The target was thioredoxin from Raineyella.

Target sequence: MENPTLDAVTDTTFAERVLAAEVPVLVDYWATWCSPCRQLDPILEELAVRYRDRVRFLRLDTDANAVTPDAQRVRGVPTVQIFVAGQEVRRFQGAKTKRELQDAVESVLA

Starting nanobody, numbered sequentially along the chain: DVQLQESGGGLVQAGGSLRLSCAASGSILSFQVLGWWRQAPGKEREFVARILDLVGIKLADSVKGRFTISIDSAENTLALQMNRLKPEDTAVYYCFAANLLAYWGQGTQVTVSS

In silico complex, binder last:
């Protein structure tokens, strides 16, 4: 089951779409069984619209894509990472408020 | 653990050419993304060129027609051929390689004098 408003990223596209991206990237690690992940969905969808063209918002289904979460040391869902120029600059585990997430996004835009 | 080392930077006159090389401690063919980024003083690091899946080349608009990215599998290196250099190309050039993790070289200085 996929998030209909956020683009997916997979084990095979992560390097291109996240690590080599020309803009900051927020990655949302999720699973269909993860109730707190659903609490984040509307928040991330709103932020994705607000920061369109300045930050790429992607989601990764951890049941369908096991290799990236392991390599990125993602221990549970939901987890959010923010990357800038191939470097992880923020990481959040668990459900976060819109304010917390928006503040994090603003901090990487300077 | 992957180590990347750039070489070939230096001082060159405008209109000149340089060839950068990036050596990797592991097989360069094992990476999904190979590329070059650069950073001029006081500016953000910016994209220059990359190869996706060993065949998908993309170049920044500012270097199209002047720069060529390639893989030398025999030497296990990534190369950037830079022709018709301009002072605006002055920057530290970084080799980049990525699969599930991103690796960066330490950078090599390119200075283009007018």
């Amino acid at each position: 089951m996929e998030n209909p408003t956020l683009d997916a990223v997979t084990d095979t596209t992560f390097a291109e779409r996240v690590l080599a991206a020309e803009v900051p990237v927020l990655v949302d690690y999720w699973a269909t069984w993860c109730s707190p992940c659903r609490q984040l969905d509307p928040i991330l969808e709103e932020l994705a619209v607000r920061y369109r063209d300045r930050v790429r918002f992607l989601r990764l289904d951890t049941d369908a894509n096991a290799v990236t979460p392991d390599a990125q040391r993602v221990r549970g869902v939901p987890t959010v990472q923010i990357f800038v120029a191939g470097q992880e600059v923020r990481r959040f585990q668990g459900a976060k408020t819109k304010r917390e997430l928006q503040d994090a996004v603003e901090s990487v835009l300077a | 653990d992957v180590q990347l080392q750039e070489s070939g930077g230096g001082l060159v006159q405008a209109g000149g050419s340089l060839r950068l090389s990036c050596a990797a401690s592991g097989s360069i063919l094992s990476f999904q993304v190979l590329g070059w980024w650069r950073q001029a003083p006081g500016k953000e690091r910016e994209f220059v060129a990359r190869i996706l899946d060993l065949v998908g080349i993309k170049l920044a608009d500012s270097v199209k027609g002047r720069f060529t990215i390639s893989i030398d599998s025999a030497e296990n290196t990534l190369a950037l051929q830079m022709n018709r250099l301009k002072p605006e190309d002055t920057a530290v050039y970084y080799c980049f390689a990525a699969n599930l993790l991103a690796y960066w070289g330490q950078g090599t200085q390119v200075t283009v004098s007018s």

All structures and binding outcomes described here were computed, not measured.

## Q32L

The Q32L swap in the binder's CDR1 was predicted to impair binding. In the starting design, which served as the first template, Q32 hydrogen-bonded to the backbone of target T12 and rested against A15. The variant had no reliable pose. Leucine's side chain cannot form that hydrogen bond, which probably mattered.

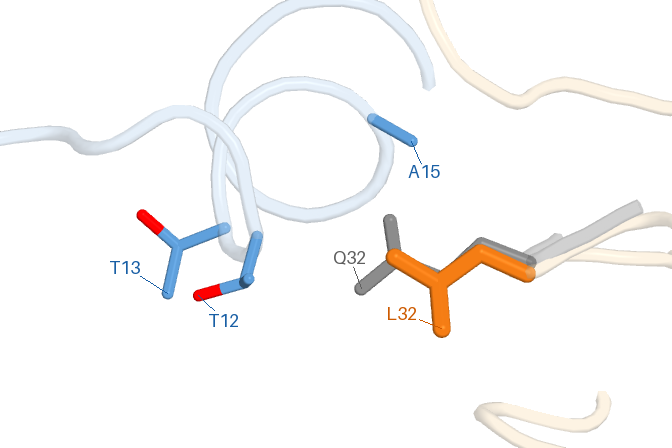
Q32L beside target T12, T13 and A15, with the old side chain in gray, the new one in orange and target residues in blue. Throughout, dashed lines are the polar contacts of just the one model drawn; the text goes by what most predictions agree on, which may be fewer bonds.

## F96Y

F96Y, in CDR3, was predicted to impair binding severely. The phenylalanine lay against L19 and A20, a nonpolar patch on a target helix, and with tyrosine the complex could not be modelled with confidence. The added hydroxyl may have lacked room or a polar partner there.

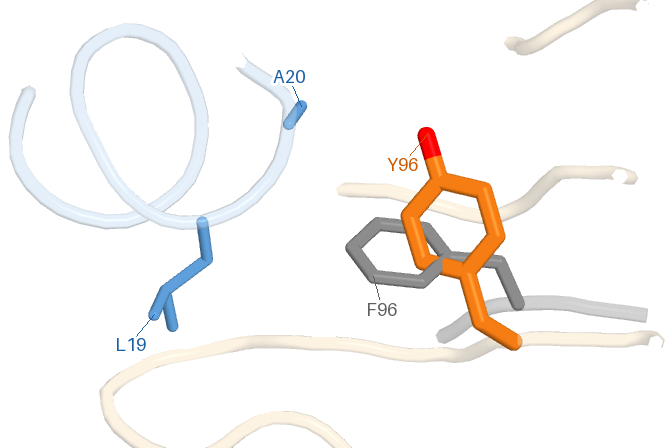
F96Y with target L19 and A20.

## L52S/N99I

Together, L52S and N99I were predicted to impair binding greatly. Binder L52, in CDR2, packed against target E16, while N99, in CDR3, only grazed A15 and L19. No dependable pose emerged. Serine offered less surface for packing and isoleucine introduced a branched, nonpolar side chain, but either swap could have been responsible.

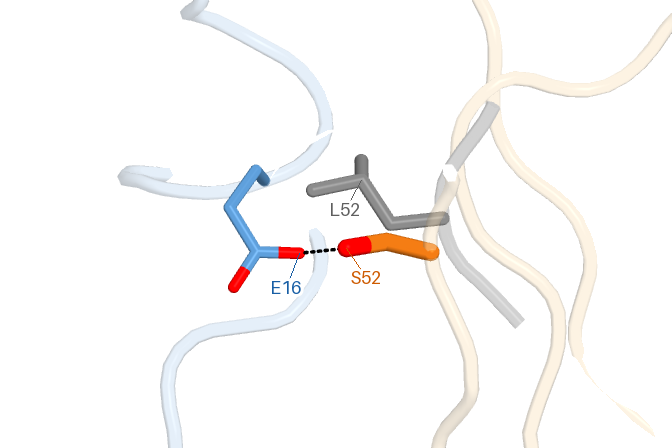
L52S next to target E16.

## Q32D/L52Y

The Q32D/L52Y variant was predicted to impair binding. In the template, these positions contacted target T12, A15 and E16, but the variant's placement was uncertain. Aspartate could not donate glutamine's hydrogen bond and would have put negative charge near E16, while tyrosine added bulk beside the same glutamate. Their effects could not be separated.

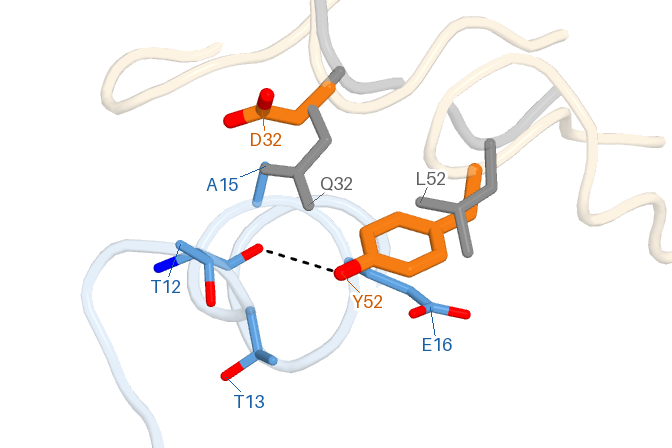
Q32D and L52Y with target T12, T13, A15 and E16.

## L29S

L29S left predicted binding essentially unchanged. Neither leucine nor serine at this CDR1 position made lasting contact with the target, which likely explained why so different a side chain was tolerated. The starting design remained the template.

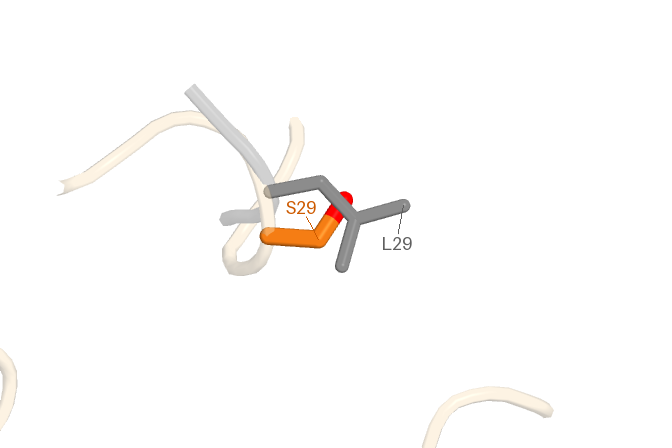
L29S, with no target residue close enough to be drawn.

## Q32K/L52E

Combining Q32K with L52E was predicted to improve binding, and this variant became the template. Binder K32 kept the hydrogen bond to the T12 backbone and the packing on A15, and added a salt bridge to target E16. Lysine suited the spot, with a long aliphatic stem to lie on the alanine and a charged tip that could donate hydrogen bonds.

Binder E52 made only marginal contact with E16, where leucine had packed. Elsewhere, binder R50 gained a salt bridge to target E22, and binder D53 came close to the like charge of E16. The new salt bridges plausibly outweighed that repulsion, although the gain belonged to the two swaps jointly.

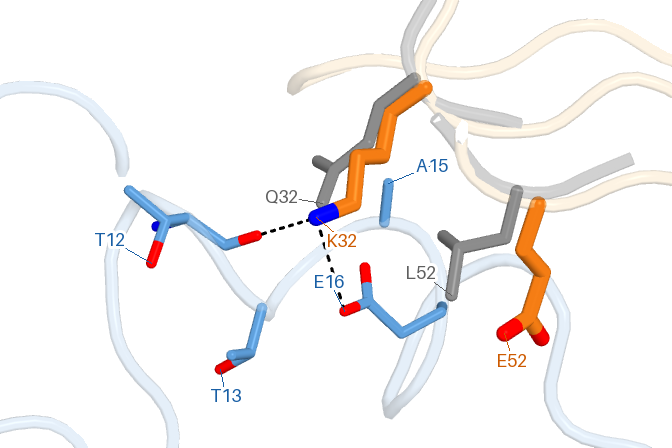
Q32K and L52E with target T12, T13, A15 and E16.

## F96R

With F96R, the swap was predicted to impair binding sharply. The ring that covered target L19 and A20 gave way to a flexible, charged side chain, and no convincing pose remained. Since tyrosine had also fared badly, this site appeared to prefer a wholly nonpolar group.

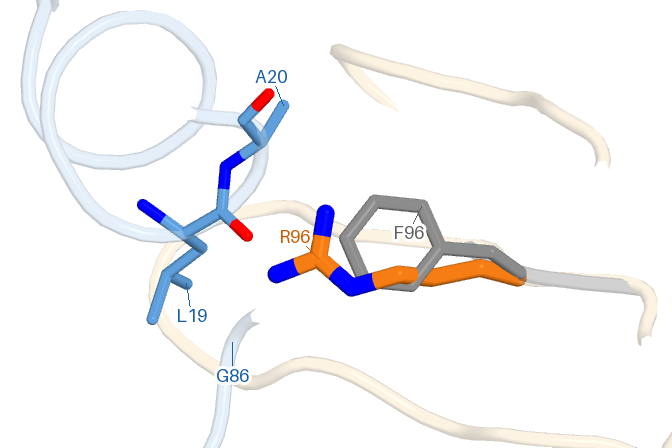
F96R laid onto the template's pose, with target L19, A20 and G86.

## L54N/N99D

L54N/N99D made no appreciable difference to predicted binding and was not carried forward. Binder position 54, in CDR2, had no steady contact before or after, and D99 brushed target A15 and L19 as lightly as asparagine had. Binder L100 lost its packing on target T68, at no evident net cost. Both swapped positions seemed peripheral, at least for these small polar residues.

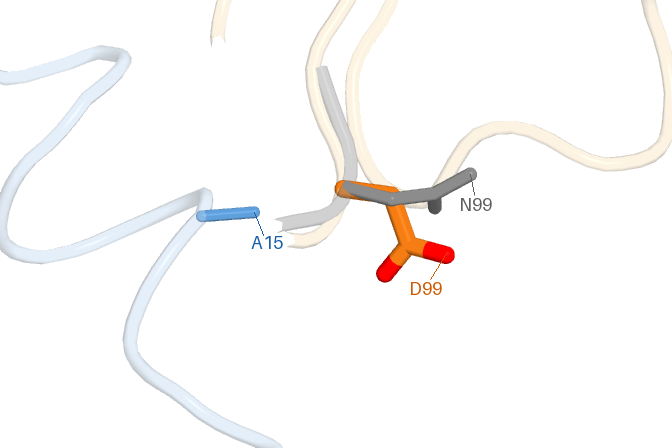
N99D near target A15.

## A98K

The CDR3 swap A98K was predicted to impair binding heavily. The alanine's methyl group sat directly against target L19, and the lysine variant could not be placed reliably. A gap suited to a methyl probably had neither room for a long side chain nor a way to satisfy its charge.

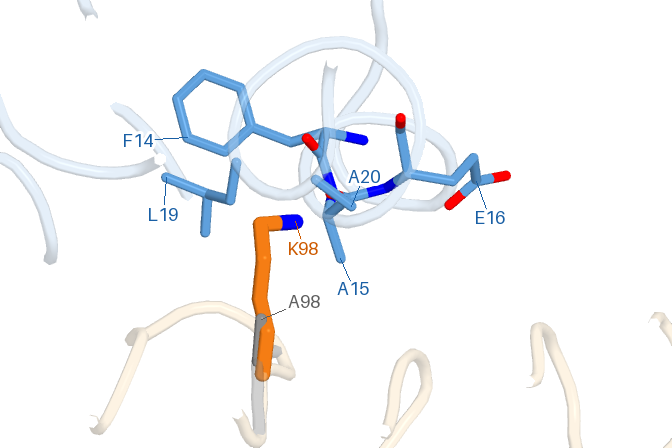
A98K laid onto the template's pose, with target F14, A15, E16, L19 and A20.

## A102N

A102N, further along CDR3, was also predicted to impair binding by a wide margin. In the template, A102 packed against G86 in a target loop, whereas asparagine gave no trustworthy pose. Contact with a glycine means a close approach to the main chain, so a larger, polar side chain may have been hard to fit.

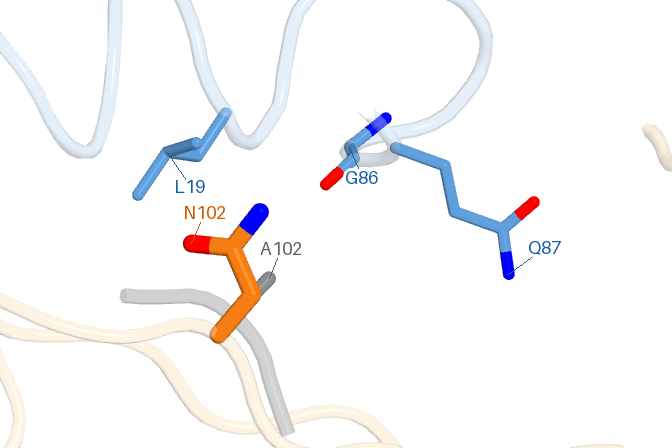
A102N laid onto the template's pose, with target L19, G86 and Q87.

## L100K

Swapping in lysine with L100K was predicted to impair binding drastically. Binder L100, in CDR3, nestled against V67, T68 and A71 on a helical stretch of the target, and its backbone hydrogen-bonded to Q72. The variant's binding mode was unresolved. Lysine could in principle have kept the backbone bond, so the likelier problem was a long, charged side chain where a compact, neutral one had packed.

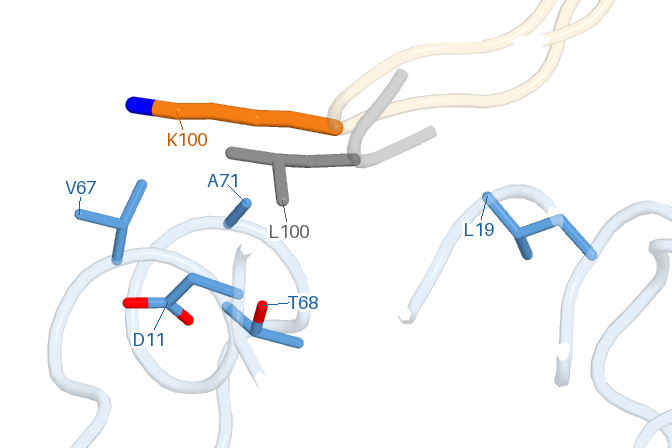
L100K laid onto the template's pose, with target D11, L19, V67, T68 and A71.

## K32Q/G56P

K32Q/G56P, which restored the original glutamine and put proline in CDR2, was predicted to impair binding. Q32 retained the contacts with target T12 and A15 but lost the salt bridge to E16. Binder E52 now lay near that glutamate in place of D53, so like charges still faced each other, without the lysine to offset them. This was a plausible cause, though proline, while making no stable target contact, could also have altered the loop.

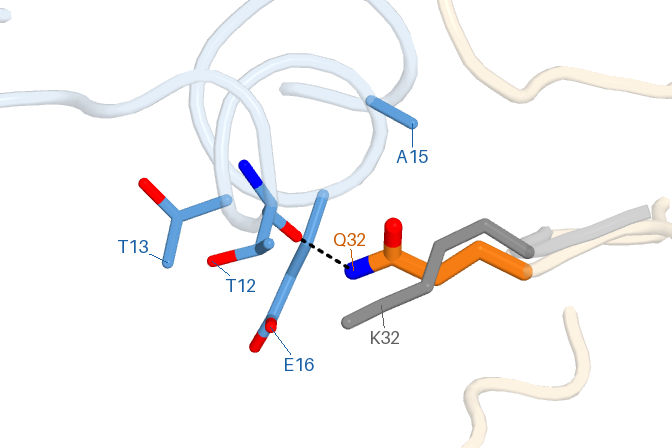
K32Q with target T12, T13, A15 and E16.

## K32N

On its own, K32N was predicted to impair binding. Asparagine still touched target A15, but both the hydrogen bond to the T12 backbone and the salt bridge to E16 disappeared. This single swap showed that lysine mattered in this template, presumably through its reach and its charge.

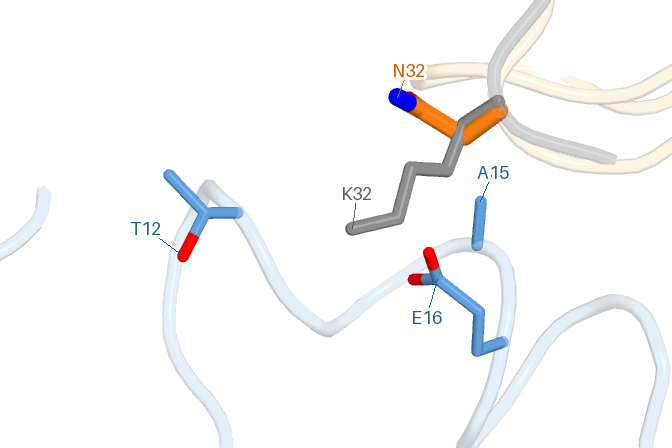
K32N with target T12, A15 and E16.

## G56T

G56T was predicted to improve binding and was carried into the template. Neither glycine nor threonine at binder position 56 engaged the target steadily, so the contacts did not explain the gain. Threonine may have restrained CDR2 in a useful shape, but that was conjecture.

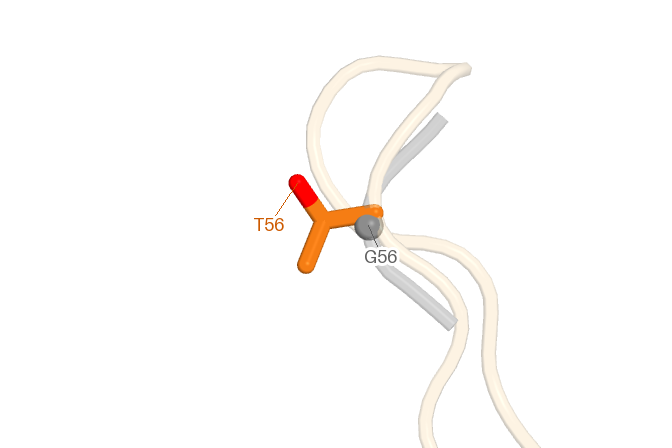
G56T, with no target residue near enough to be shown.

## L100H

The L100H variant was predicted to improve binding and took over as the template. Histidine preserved the packing on target V67 and T68 and the backbone hydrogen bond to Q72, while adding contact with D11 and a hydrogen bond to T68. It no longer touched A71, but the binder's neighboring L101 now did, and framework W37 regained packing on target A20.

The contrast with lysine was instructive. A compact, largely neutral ring could apparently pack as leucine had while also satisfying a polar group on the target.

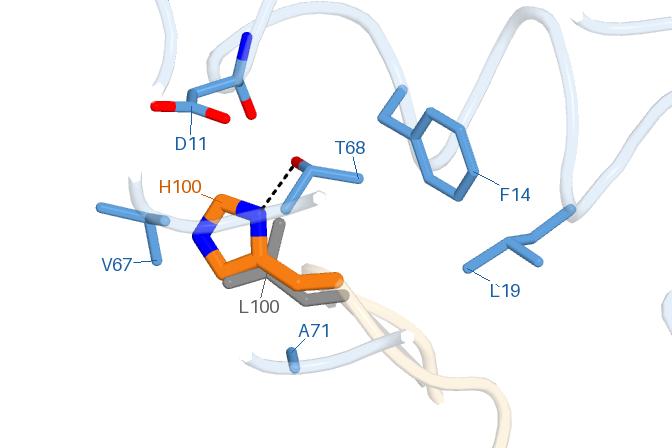
L100H with target D11, F14, L19, V67, T68 and A71.

## K32L/A102G

The paired swaps K32L/A102G were predicted to impair binding substantially, so the template stood. Binder L32 kept only the packing on target A15, giving up the hydrogen bond to T12 and the salt bridge to E16. Binder A102 had packed on target L19 in this template, and glycine scarcely reached it. Binder W37 also lost contact with A20. Both swaps removed interactions, and the damage could not be apportioned between them.

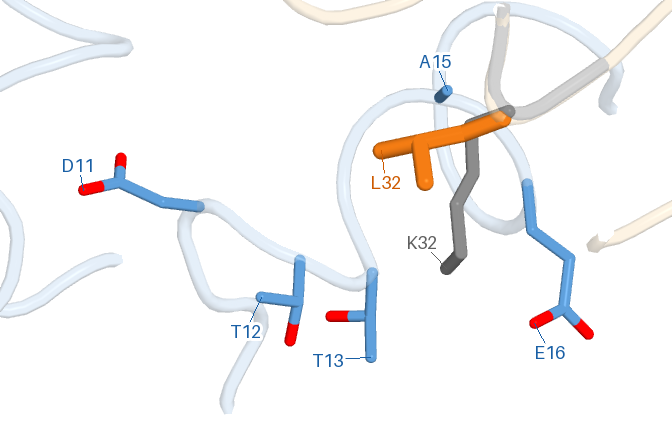
K32L with target D11, T12, T13, A15 and E16.

## The resulting design

The best design carried Q32K/L52E/G56T/L100H. It was predicted to bind far better than the starting nanobody, with a confidently modelled interface.

Final sequence: DVQLQESGGGLVQAGGSLRLSCAASGSILSFKVLGWWRQAPGKEREFVARIEDLVTIKLADSVKGRFTISIDSAENTLALQMNRLKPEDTAVYYCFAANHLAYWGQGTQVTVSS

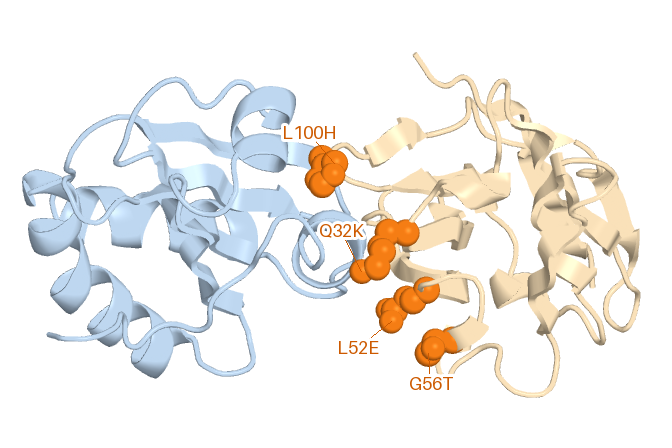
The whole final complex, with the target in pale blue, the binder in pale orange and side chains that differ from the start as orange spheres.

## What this target wants from a binder

The predictions favored close, nonpolar packing on the target helix bearing A15, L19 and A20. Binder F96, A98 and A102 gathered around L19, with V33 and framework W37 covering the neighboring alanines. Phenylalanine was preferred at 96, where both tyrosine and arginine were costly. Alanine suited 98 and 102, where the larger, polar replacements fared badly, and glycine at 102 had no support from the one paired variant that contained it.

Around that patch, the predictions favored positive charge facing the target's glutamates. Binder position 32 did best with lysine, which reached the T12 backbone, A15 and E16 together, whereas shorter, nonpolar or acidic residues appeared only in variants predicted to bind less well. Binder R50 paired with E22, which framework F47 also packed against. The acidic E52 and D53 were accommodated near E16 alongside K32, but neither was shown to help by itself.

At the target's V67 to Q72 stretch, the predictions favored histidine at binder position 100, able both to pack and to hydrogen-bond, with L101 covering A71. Binder positions 29, 54 and 99 tolerated small polar residues, and threonine was preferred at 56 for reasons the contacts left open. The changes to avoid were those that stripped position 32 of its polar contacts, put lysine at 100, or brought extra bulk and polarity against L19 and its neighbors.